The target was a YbjN domain-containing protein.

Target sequence: MEYSVAIAECIKDFLEEDDWKFTFDEEKGIFKFGISIKGKLQSCSCIVQVRKHDMVSYAECKLNCDEENRDEMAKFIARANYGLLDGNFEMDYRDGEIRYKSYLECGEQIPDLVQIKSLIYVPGIMMERYGNGIVAILFGMANAEEACKMCEKR

Starting binder: MKLLFSVGNLELYEDEDEDGKLYFIVVNIKKDEILALFPLDPDDEEEKEKIRKNIINALKRKKIKKKKQ

Structure prediction before any mutation:
């Protein structure tokens, strides 16, 4: 797996400087770490994949969506995604895995600290914002409209 | 913590924090992780039982998740 070592070093420096506990797969260019978030979901598993000229950041839900709830979850995801500028929720219909994906095209440049921070933090921020709605649908406690109102209401 | 239900690596607990707030807590015991946390109204036993039943039904379905579909 070919990836930019320079980009990976920038991410590694950021994570170490902020005292993150993480693992790094030097063969694949993959960082893995956990984050705590507010609300019913409590935490997410996070992955950052470095490639040659870009990178992808995921926050993954630790519970998969049961088949009977996947259509309602898809409606929730469509509502939550509408209007987002950076990233999106997605669900694999084959097994119900839910994650938030953020992507950064780097071209021939090394991303700066602002770009790295955004890429790493946005998926967790979004999981925190919508986590109560995800849980409500996962456990059959709300429909998509109710779940969205729960997350976007103040 | 009071254990209410167990299936595979998933367990459901009832617990109270320092401030007296009551919760249902879903845990993966293999990874020692909280998967979901549900605040409860201690004065609404009907809602508590409804939430408990919903969680247990969901956990029974989540016992075997991937690779076998």
């Amino acid at each position: 797996m070919e990836y930019s070592v320079a980009i990976a070093e920038c991410i590694k420096d950021f994570l170490e400087e902020d005292d993150w506990k993480f693992t790094f797969d030097e063969e694949k260019g993959i960082f893995k770490f956990g984050i705590s978030i507010k609300g019913k979901l409590q935490s997410c598993s996070c992955i950052v994949q470095v490639r040659k000229h870009d990178m992808v950041s995921y926050a993954e839900c630790k519970l998969n969506c049961d088949e009977e709830n996947r259509d309602e979850m898809a409606k929730f995801i469509a509502r939550a995604n509408y209007g987002l500028l950076d990233g999106n929720f997605e669900m694999d219909y084959r097994d119900g895995e839910i994650r938030y994906k953020s992507y950064l095209e780097c071209g021939e440049q090394i991303p700066d600290l602002v770009q790295i921070k955004s890429l790493i933090y946005v998926p967790g921020i979004m999981m925190e914002r919508y986590g109560n709605g995800i849980v409500a649908i996962l456990f059959g406690m709300a429909n998509a409209e109710e779940a969205c109102k729960m997350c976007e209401k103040r | 913590m009071k254990l209410l239900f167990s299936v595979g690596n998933l367990e459901l607990y009832e617990d109270e924090d320092e401030d007296g707030k009551l919760y249902f807590i879903v845990v993966n015991i293999k990874k020692d992780e909280i998967l979901a946390l549900f605040p409860l109204d201690p004065d609404d036993e009907e809602e508590k039982e409804k939430i408990r039943k919903n969680i247990i039904n969901a956990l029974k379905r989540k016992k075997i998740k991937k690779k076998k579909q």

All structures and binding outcomes described here were predicted by computation, and none came from an assay.

## Mutant 1: E14Q and K65D

The starting binder served as the first template. Neither its E14, on strand 2, nor its K65, in the C-terminal loop, had a lasting contact with the target. As a result of E14Q and K65D, predicted affinity decreased, and the template was kept.

The new residues did not engage the target either, so the contacts did not explain the loss. Acidic target residues such as D66 may have repelled the aspartate, but the two mutations were not separated.

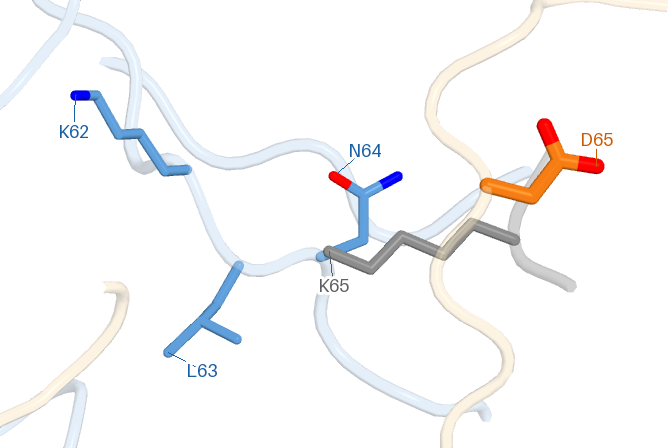
Binder K65D, with the old side chain in gray, the new one in orange, and target K62, L63 and N64 in blue. The close-ups each come from a single predicted structure, whose polar contacts are dashed; only those that persist from model to model count as bonds in the text.

## Mutant 2: K62I

Binder K62, in the loop after the helix, lay against target L63 and formed a salt bridge with target D66. Summary for K62I: a predicted improvement, which made this mutant the template.

The isoleucine gave up the salt bridge but touched both L63 and F139 of the target, suggesting that this spot suited a hydrophobic side chain better than a charge. Further along the loop, binder K63 gained a backbone hydrogen bond with target N64, and binder K65 and K68 formed salt bridges with target E97 and D95, respectively. Binder P39 and N54 eased away from target K40 and M141.

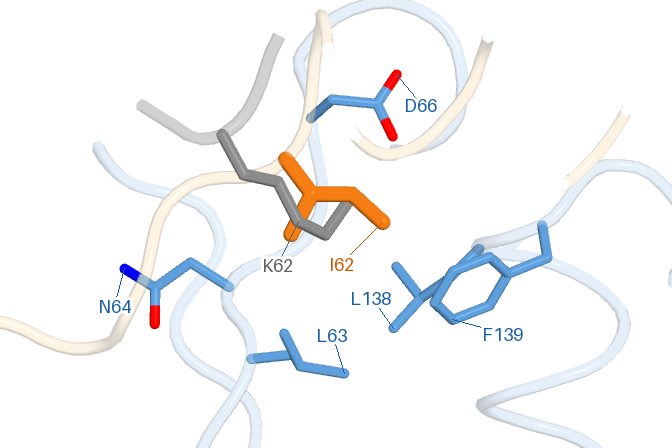
Binder K62I with target L63, N64, D66, L138 and F139.

## Mutant 3: F38L and K63N

Binder F38, on strand 4, rested on target V135, F139 and M141, while binder K63 shared a backbone hydrogen bond with target N64. Here is what F38L and K63N did to this binder: they lowered its predicted affinity. Neither was kept.

L38 reached the same target residues, but N63 lost the hydrogen bond. Binder A36 and I62 also left target F139, and binder K65 lost its salt bridge to target E97. The smaller leucine may have filled the hydrophobic patch less well, or the loop may have loosened.

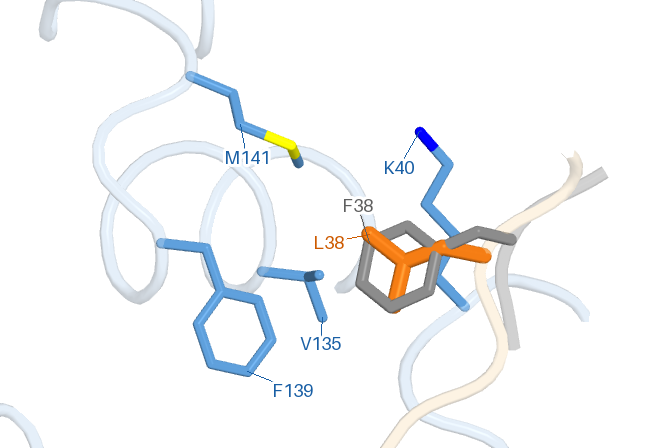
Binder F38L with target K40, V135, F139 and M141.

## Mutant 4: L35Q and I55F

On strand 4, binder L35 contacted target K62 and L63; on the helix, binder I55 contacted target F139. The binder bearing L35Q and I55F was predicted to stick to the target far worse than the template, which stayed in place.

The mutant could not be placed reliably on the target, so its contacts were unknown. A polar glutamine in a hydrophobic contact and a bulky ring crowding target F139 were both plausible causes.

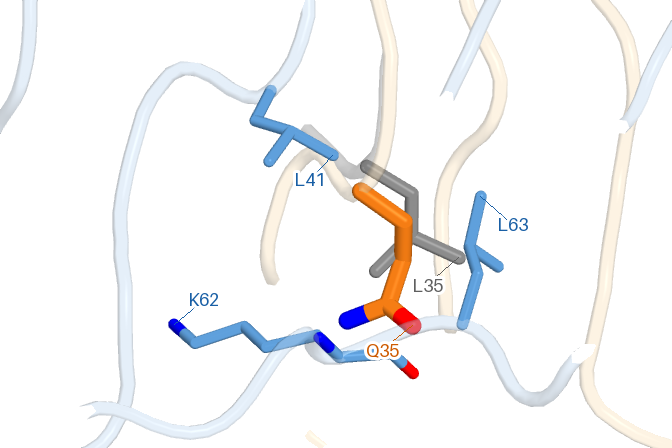
Binder L35Q with target L41, K62 and L63.

## Mutant 5: E33Y and N54V

Binder E33, on strand 4, formed a salt bridge with target K62, and binder N54, on the helix, only grazed target F139, G140 and M141. If tested, E33Y with N54V would be expected to come out behind the template, so the pair was dropped.

Y33 had no lasting hold on the target, whereas V54 settled against target M141 and binder L59 reached target F139. Losing the salt bridge probably cost more than the added hydrophobic contact returned, although neither mutation was tried alone.

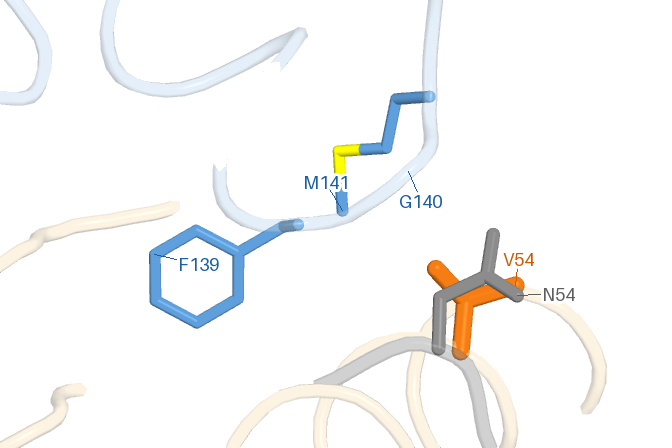
Binder N54V with target F139, G140 and M141.

## Mutant 6: A36V and K65S

Binder A36, on strand 4, touched target F139. In the loop, binder K65 formed salt bridges with target E60 and E97 and a backbone hydrogen bond with target K62. Modeling suggested that, with A36V and K65S, the binder gained affinity for the target. This mutant became the template, carrying K62I with it.

V36 reached target K40 and V135 as well as F139. S65 gave up the salt bridges but kept the backbone bond, lay against target K62 and hydrogen-bonded to target N64. Binder P39, N54 and L59 gained contact with target K40, M141 and F139, respectively, while binder V26 left target F139 and binder I34 left target Q42. Fuller hydrophobic packing by valine, a closer polar fit by serine, or both could have accounted for the gain.

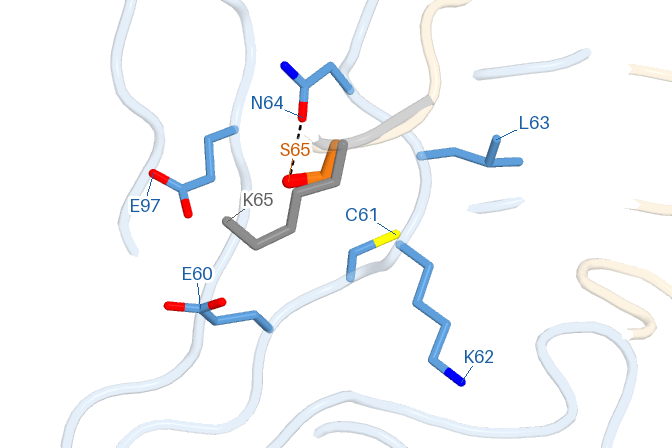
Binder K65S with target E60, K62, N64 and E97.

## Mutant 7: E45K

Binder E45 sat on the helix without engaging the target. With E45K, predicted affinity held, and the template did not change.

The lysine was equally uninvolved, so the charge reversal was probably too far from the target to matter.

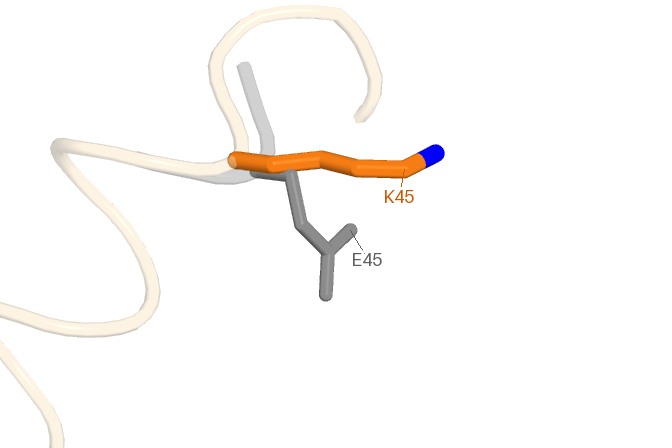
Binder E45K, with no target residue near enough to be drawn.

## Mutant 8: L10P

Binder L10, on strand 2, made only glancing contact with target L63. Summary for L10P: a neutral change in predicted binding, which was not carried forward.

The proline stayed clear of the target, and packing was lost between binder L35 and target L63, binder L59 and target F139, and binder R61 and target E68. Proline often disrupts a strand, and the contacts did not explain why it was tolerated here.

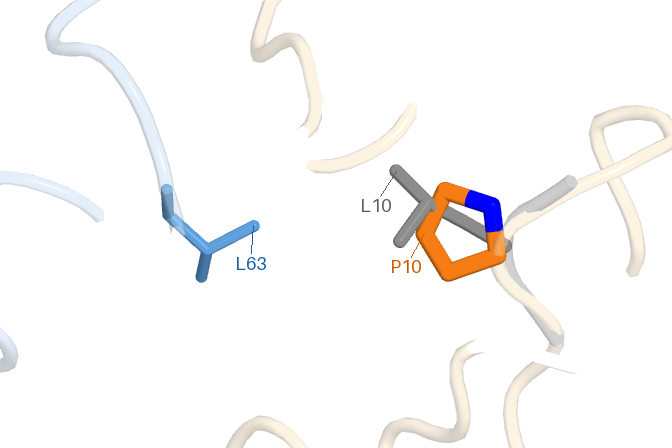
Binder L10P with target L63.

## Mutant 9: N28D and L37I

Binder N28, on strand 3, lay outside the interface. Binder L37, on strand 4, made a backbone hydrogen bond with target K40 and leaned on target Q42. What N28D and L37I did to this binder was leave its predicted affinity about unchanged, and the template stood.

D28 remained uninvolved and I37 kept both interactions, though binder K68 lost a salt bridge to target E97. Isoleucine probably passed because it suits a strand and the hydrogen bond came from the main chain.

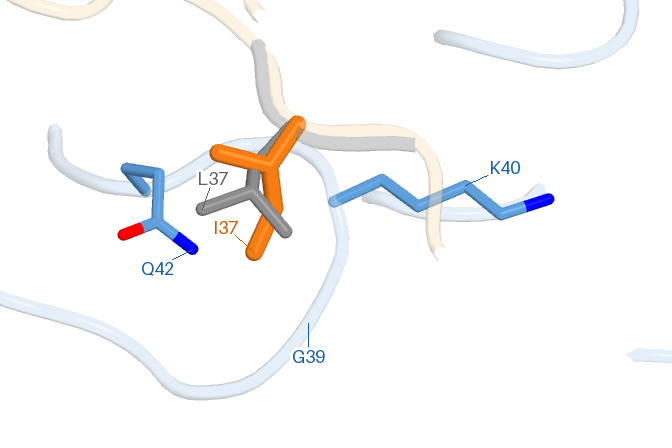
Binder L37I with target G39, K40 and Q42.

## Mutant 10: L37I and I55V

Binder L37, which met target K40 and Q42, was mutated this time along with the helix residue I55, which touched target F139. The binder bearing L37I and I55V was predicted to stick about as well as the template and did not replace it.

I37 preserved the leucine's interactions and added packing against target K40, while V55 still reached target F139. Both mutations retained a branched hydrophobic side chain, which was apparently enough.

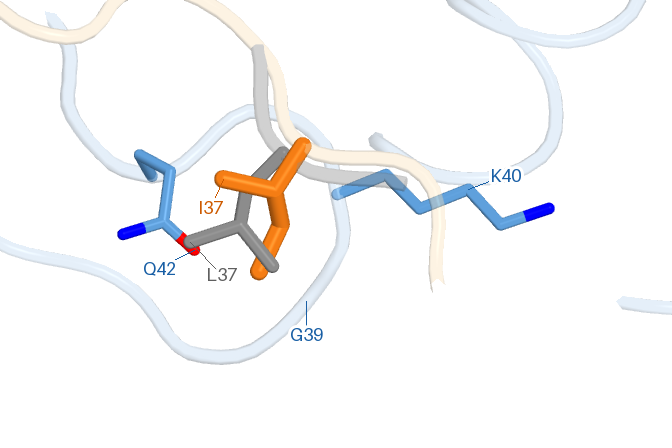
Binder L37I alongside target G39, K40 and Q42.

## Mutant 11: R61N and I62S

Binder R61, at the end of the helix, formed salt bridges with target D66 and E68. Its neighbor I62 nestled against target L63, L138 and F139. In a test, R61N with I62S would be expected to finish far behind the template. Both were discarded.

N61 touched target D66 without a salt bridge, and S62 disengaged. Binder K63 lost its backbone bond to target N64, and binder L59 left target F139. New contacts, including a backbone bond from binder L35 to target Q42, did not compensate. A small polar serine probably left the hydrophobic patch poorly covered, although the lost charge could have contributed.

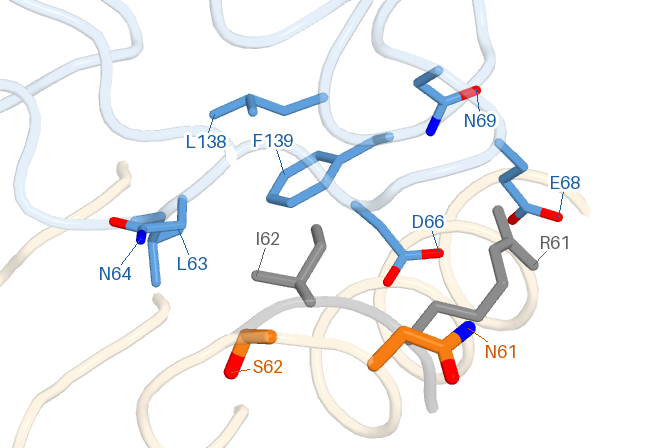
Binder R61N and I62S with target L63, D66, E68, L138 and F139.

## Mutant 12: L37I and A58G

Binder L37 lay along target K40 and Q42, and binder A58, on the helix, touched target F139. Modeling suggested that, with L37I and A58G, the binder retained its affinity. The template stayed as it was.

I37 behaved like the leucine, while G58 only brushed target F139. Binder V36 lost its packing with that ring, as did binder R61 with target E68. The alanine's methyl group seemed to be a minor part of the interface.

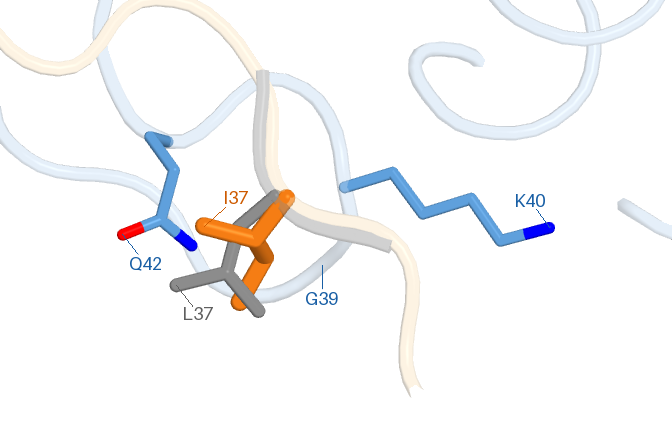
Binder L37I near target G39, K40 and Q42.

## Mutant 13: L37F and I64G

Binder L37 held the backbone of target K40 and touched target Q42, while binder I64, in the loop, skimmed target K62 and L63. As a result of L37F and I64G, computed affinity decreased, and neither was kept.

F37 maintained the leucine's interactions, and G64 had no lasting contact. Binder I62 came away from target L138 and F139, and binder L59 from target F139, although binder R61 gained a hydrogen bond to the backbone of target L138. A flexible glycine may have unsettled the loop that positioned I62, but a cost from the larger ring at position 37 could not be excluded.

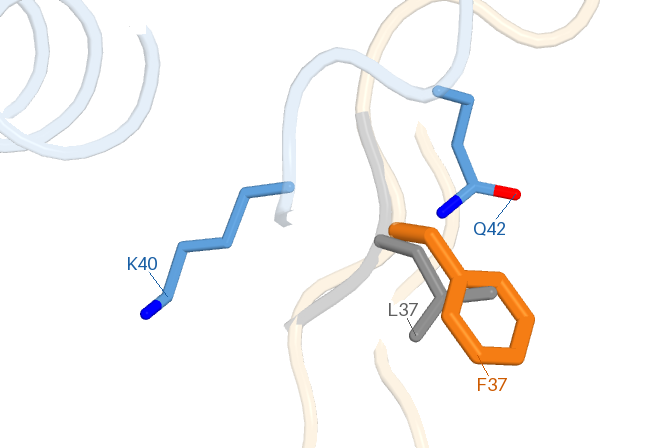
Binder L37F with target K40 and Q42.

## Mutant 14: R61H

Binder R61 paired its positive charge with target D66 and E68. Summary for R61H: a predicted neutral change, leaving the template in place.

The histidine lost the salt bridges and made only faint contact with target D66. Those bridges apparently added little, as is common for charges exposed to water. This also pointed to I62S as the likelier source of the large loss in mutant 11.

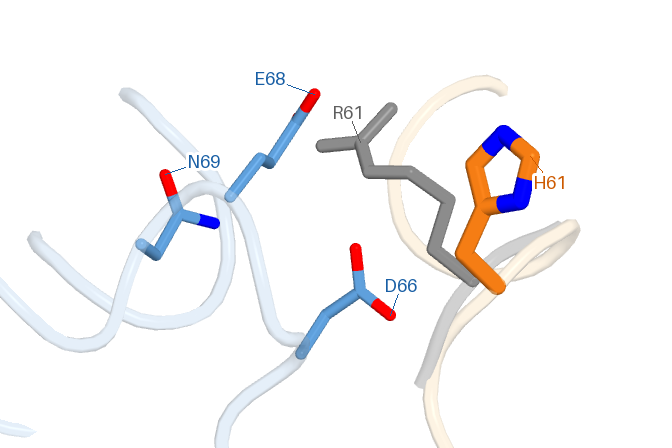
Binder R61H with target D66, E68 and N69.

## Mutant 15: S65D

Binder S65 lay against target K62, bonded to its backbone and hydrogen-bonded to target N64. Here is what S65D did to this binder: it lowered the modeled affinity, so serine stayed.

The aspartate held none of those interactions, and binder N54 and I62 lost touch with target M141 and L138, respectively. A negative charge was probably unwelcome near target D66, E67 and E68, a reading consistent with mutant 1, which also carried D65.

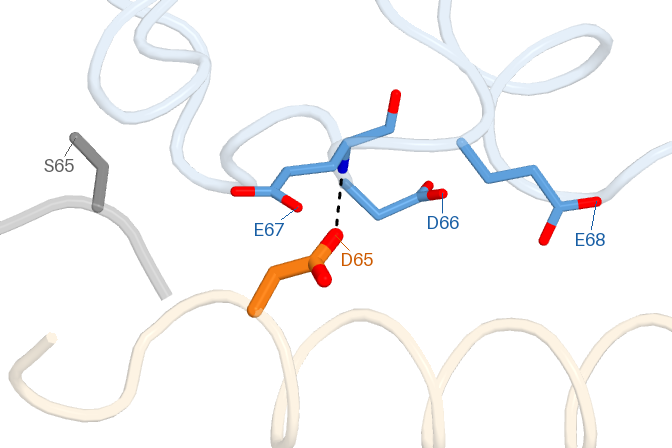
Binder S65D, with the old binder laid onto the new pose, beside target D66, E67 and E68.

## Mutant 16: I62M

Binder I62 sat in the patch formed by target L63, L138 and F139. The binder bearing I62M was predicted to stick less well than the template and was set aside.

Methionine reached target L63 and L138 but not F139, which binder L59 also left. Binder K63 and S65 lost their backbone bonds to target N64 and K62, while binder L10 and I51 picked up target L63 and M141. Hydrophobicity alone seemed insufficient: the stiffer, branched isoleucine probably held the loop in better register.

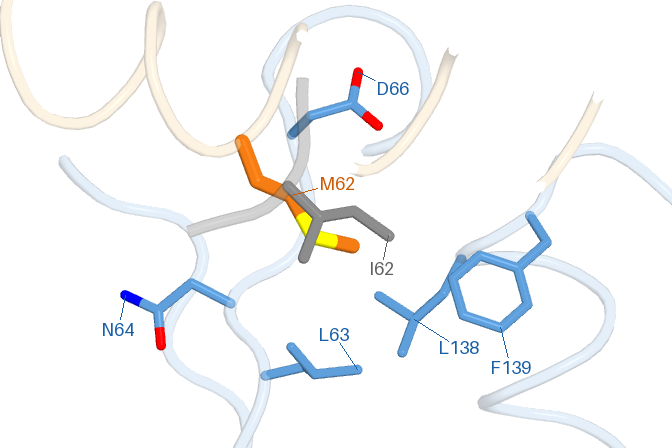
Binder I62M with target L63, N64, D66, L138 and F139.

## Mutant 17: F38K and I51F

Binder F38 covered target V135, F139 and M141, and binder I51, on the helix, lightly touched target M141. If tested, F38K with I51F would be expected to come out far behind the template. Neither was carried forward.

No dependable bound arrangement emerged. Burying a lysine against that nonpolar surface would be costly and was a likely cause, though the larger F51 could also have disturbed the packing.

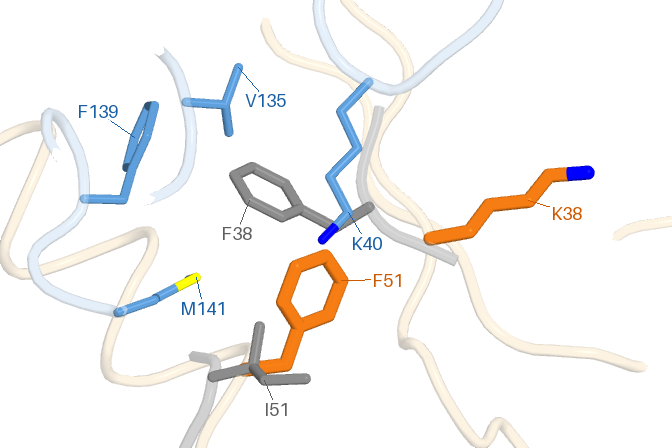
Binder F38K and I51F, laid onto the template's pose, with target K40, V135, F139 and M141.

## Mutant 18: A58G

Binder A58, in contact with target F139, was now mutated alone. Modeling suggested that the binder retained its affinity upon A58G, and the template was unchanged.

As in mutant 12, the glycine hardly reached target F139, and binder V36 and R61 lost their packing with target F139 and E68. The larger side chains around that ring probably supplied enough contact without the methyl group.

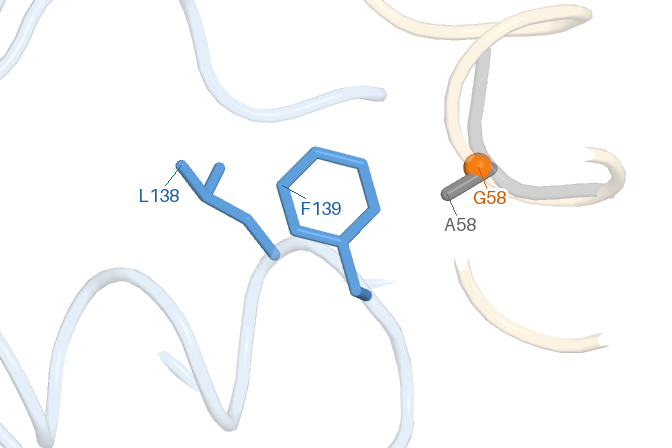
Binder A58G with target L138 and F139.

## Mutant 19: I55V

Binder I55, another helix residue resting on target F139, was also mutated alone. With I55V, predicted affinity held, and the template was retained.

Valine still touched target F139, and binder I51 gained contact with target M141. The position appeared to tolerate a slightly shorter hydrophobic side chain, in agreement with mutant 10.

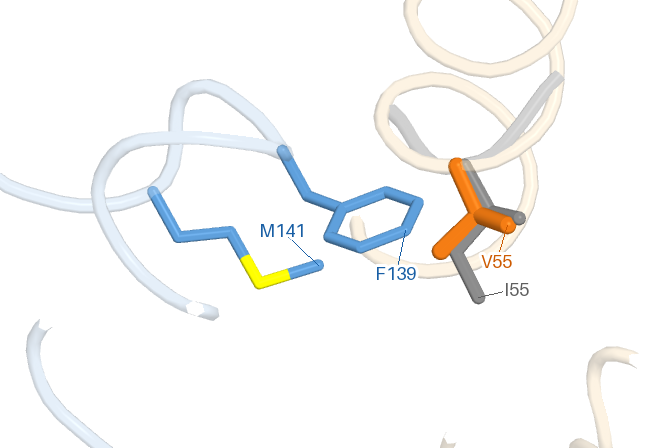
Binder I55V with target F139 and M141.

## The resulting design

The best design was mutant 6, which carried A36V, K62I and K65S. It was predicted to bind far better than the starting binder, and its interface was modeled with confidence.

Final sequence: MKLLFSVGNLELYEDEDEDGKLYFIVVNIKKDEILVLFPLDPDDEEEKEKIRKNIINALKRIKISKKKQ

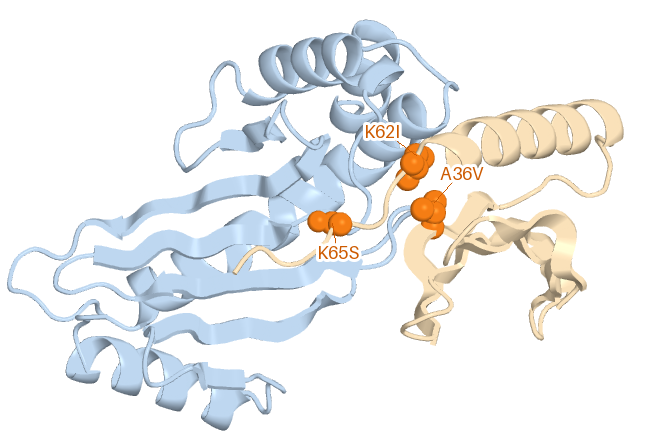
The whole final complex, with the target in pale blue, the binder in pale orange and the side chains that differ from the start as orange spheres.

## What the predictions favored

The predictions favored hydrophobic coverage of target F139 and the nearby L63, V135, L138 and M141. The clearest evidence came from binder position 62, where isoleucine beat both lysine and methionine in single mutants. Binder L35, V36 and F38 on strand 4, with I55 and L59 on the helix, supplied much of the remaining coverage, although the preferences at 35, 36 and 38 rested on paired mutations. Valine at 55 and glycine at 58 were tolerated.

Around this patch, the favored designs kept backbone hydrogen bonds from binder positions 37, 63 and 65 to target K40, N64 and K62. Leucine or isoleucine served at 37, and a small, neutral serine suited 65. Among the binder's salt bridges, those of R61 appeared dispensable, while the one from E33 to target K62 seemed worth keeping.

The predictions argued directly against aspartate at binder position 65 and lysine or methionine at 62. With less certainty, because these mutations came in pairs, they also argued against polar or charged side chains at 35, 38 and 62, a smaller residue at 38, bulky rings at 37, 51 and 55, and asparagine at 63 or glycine at 64 in the C-terminal loop.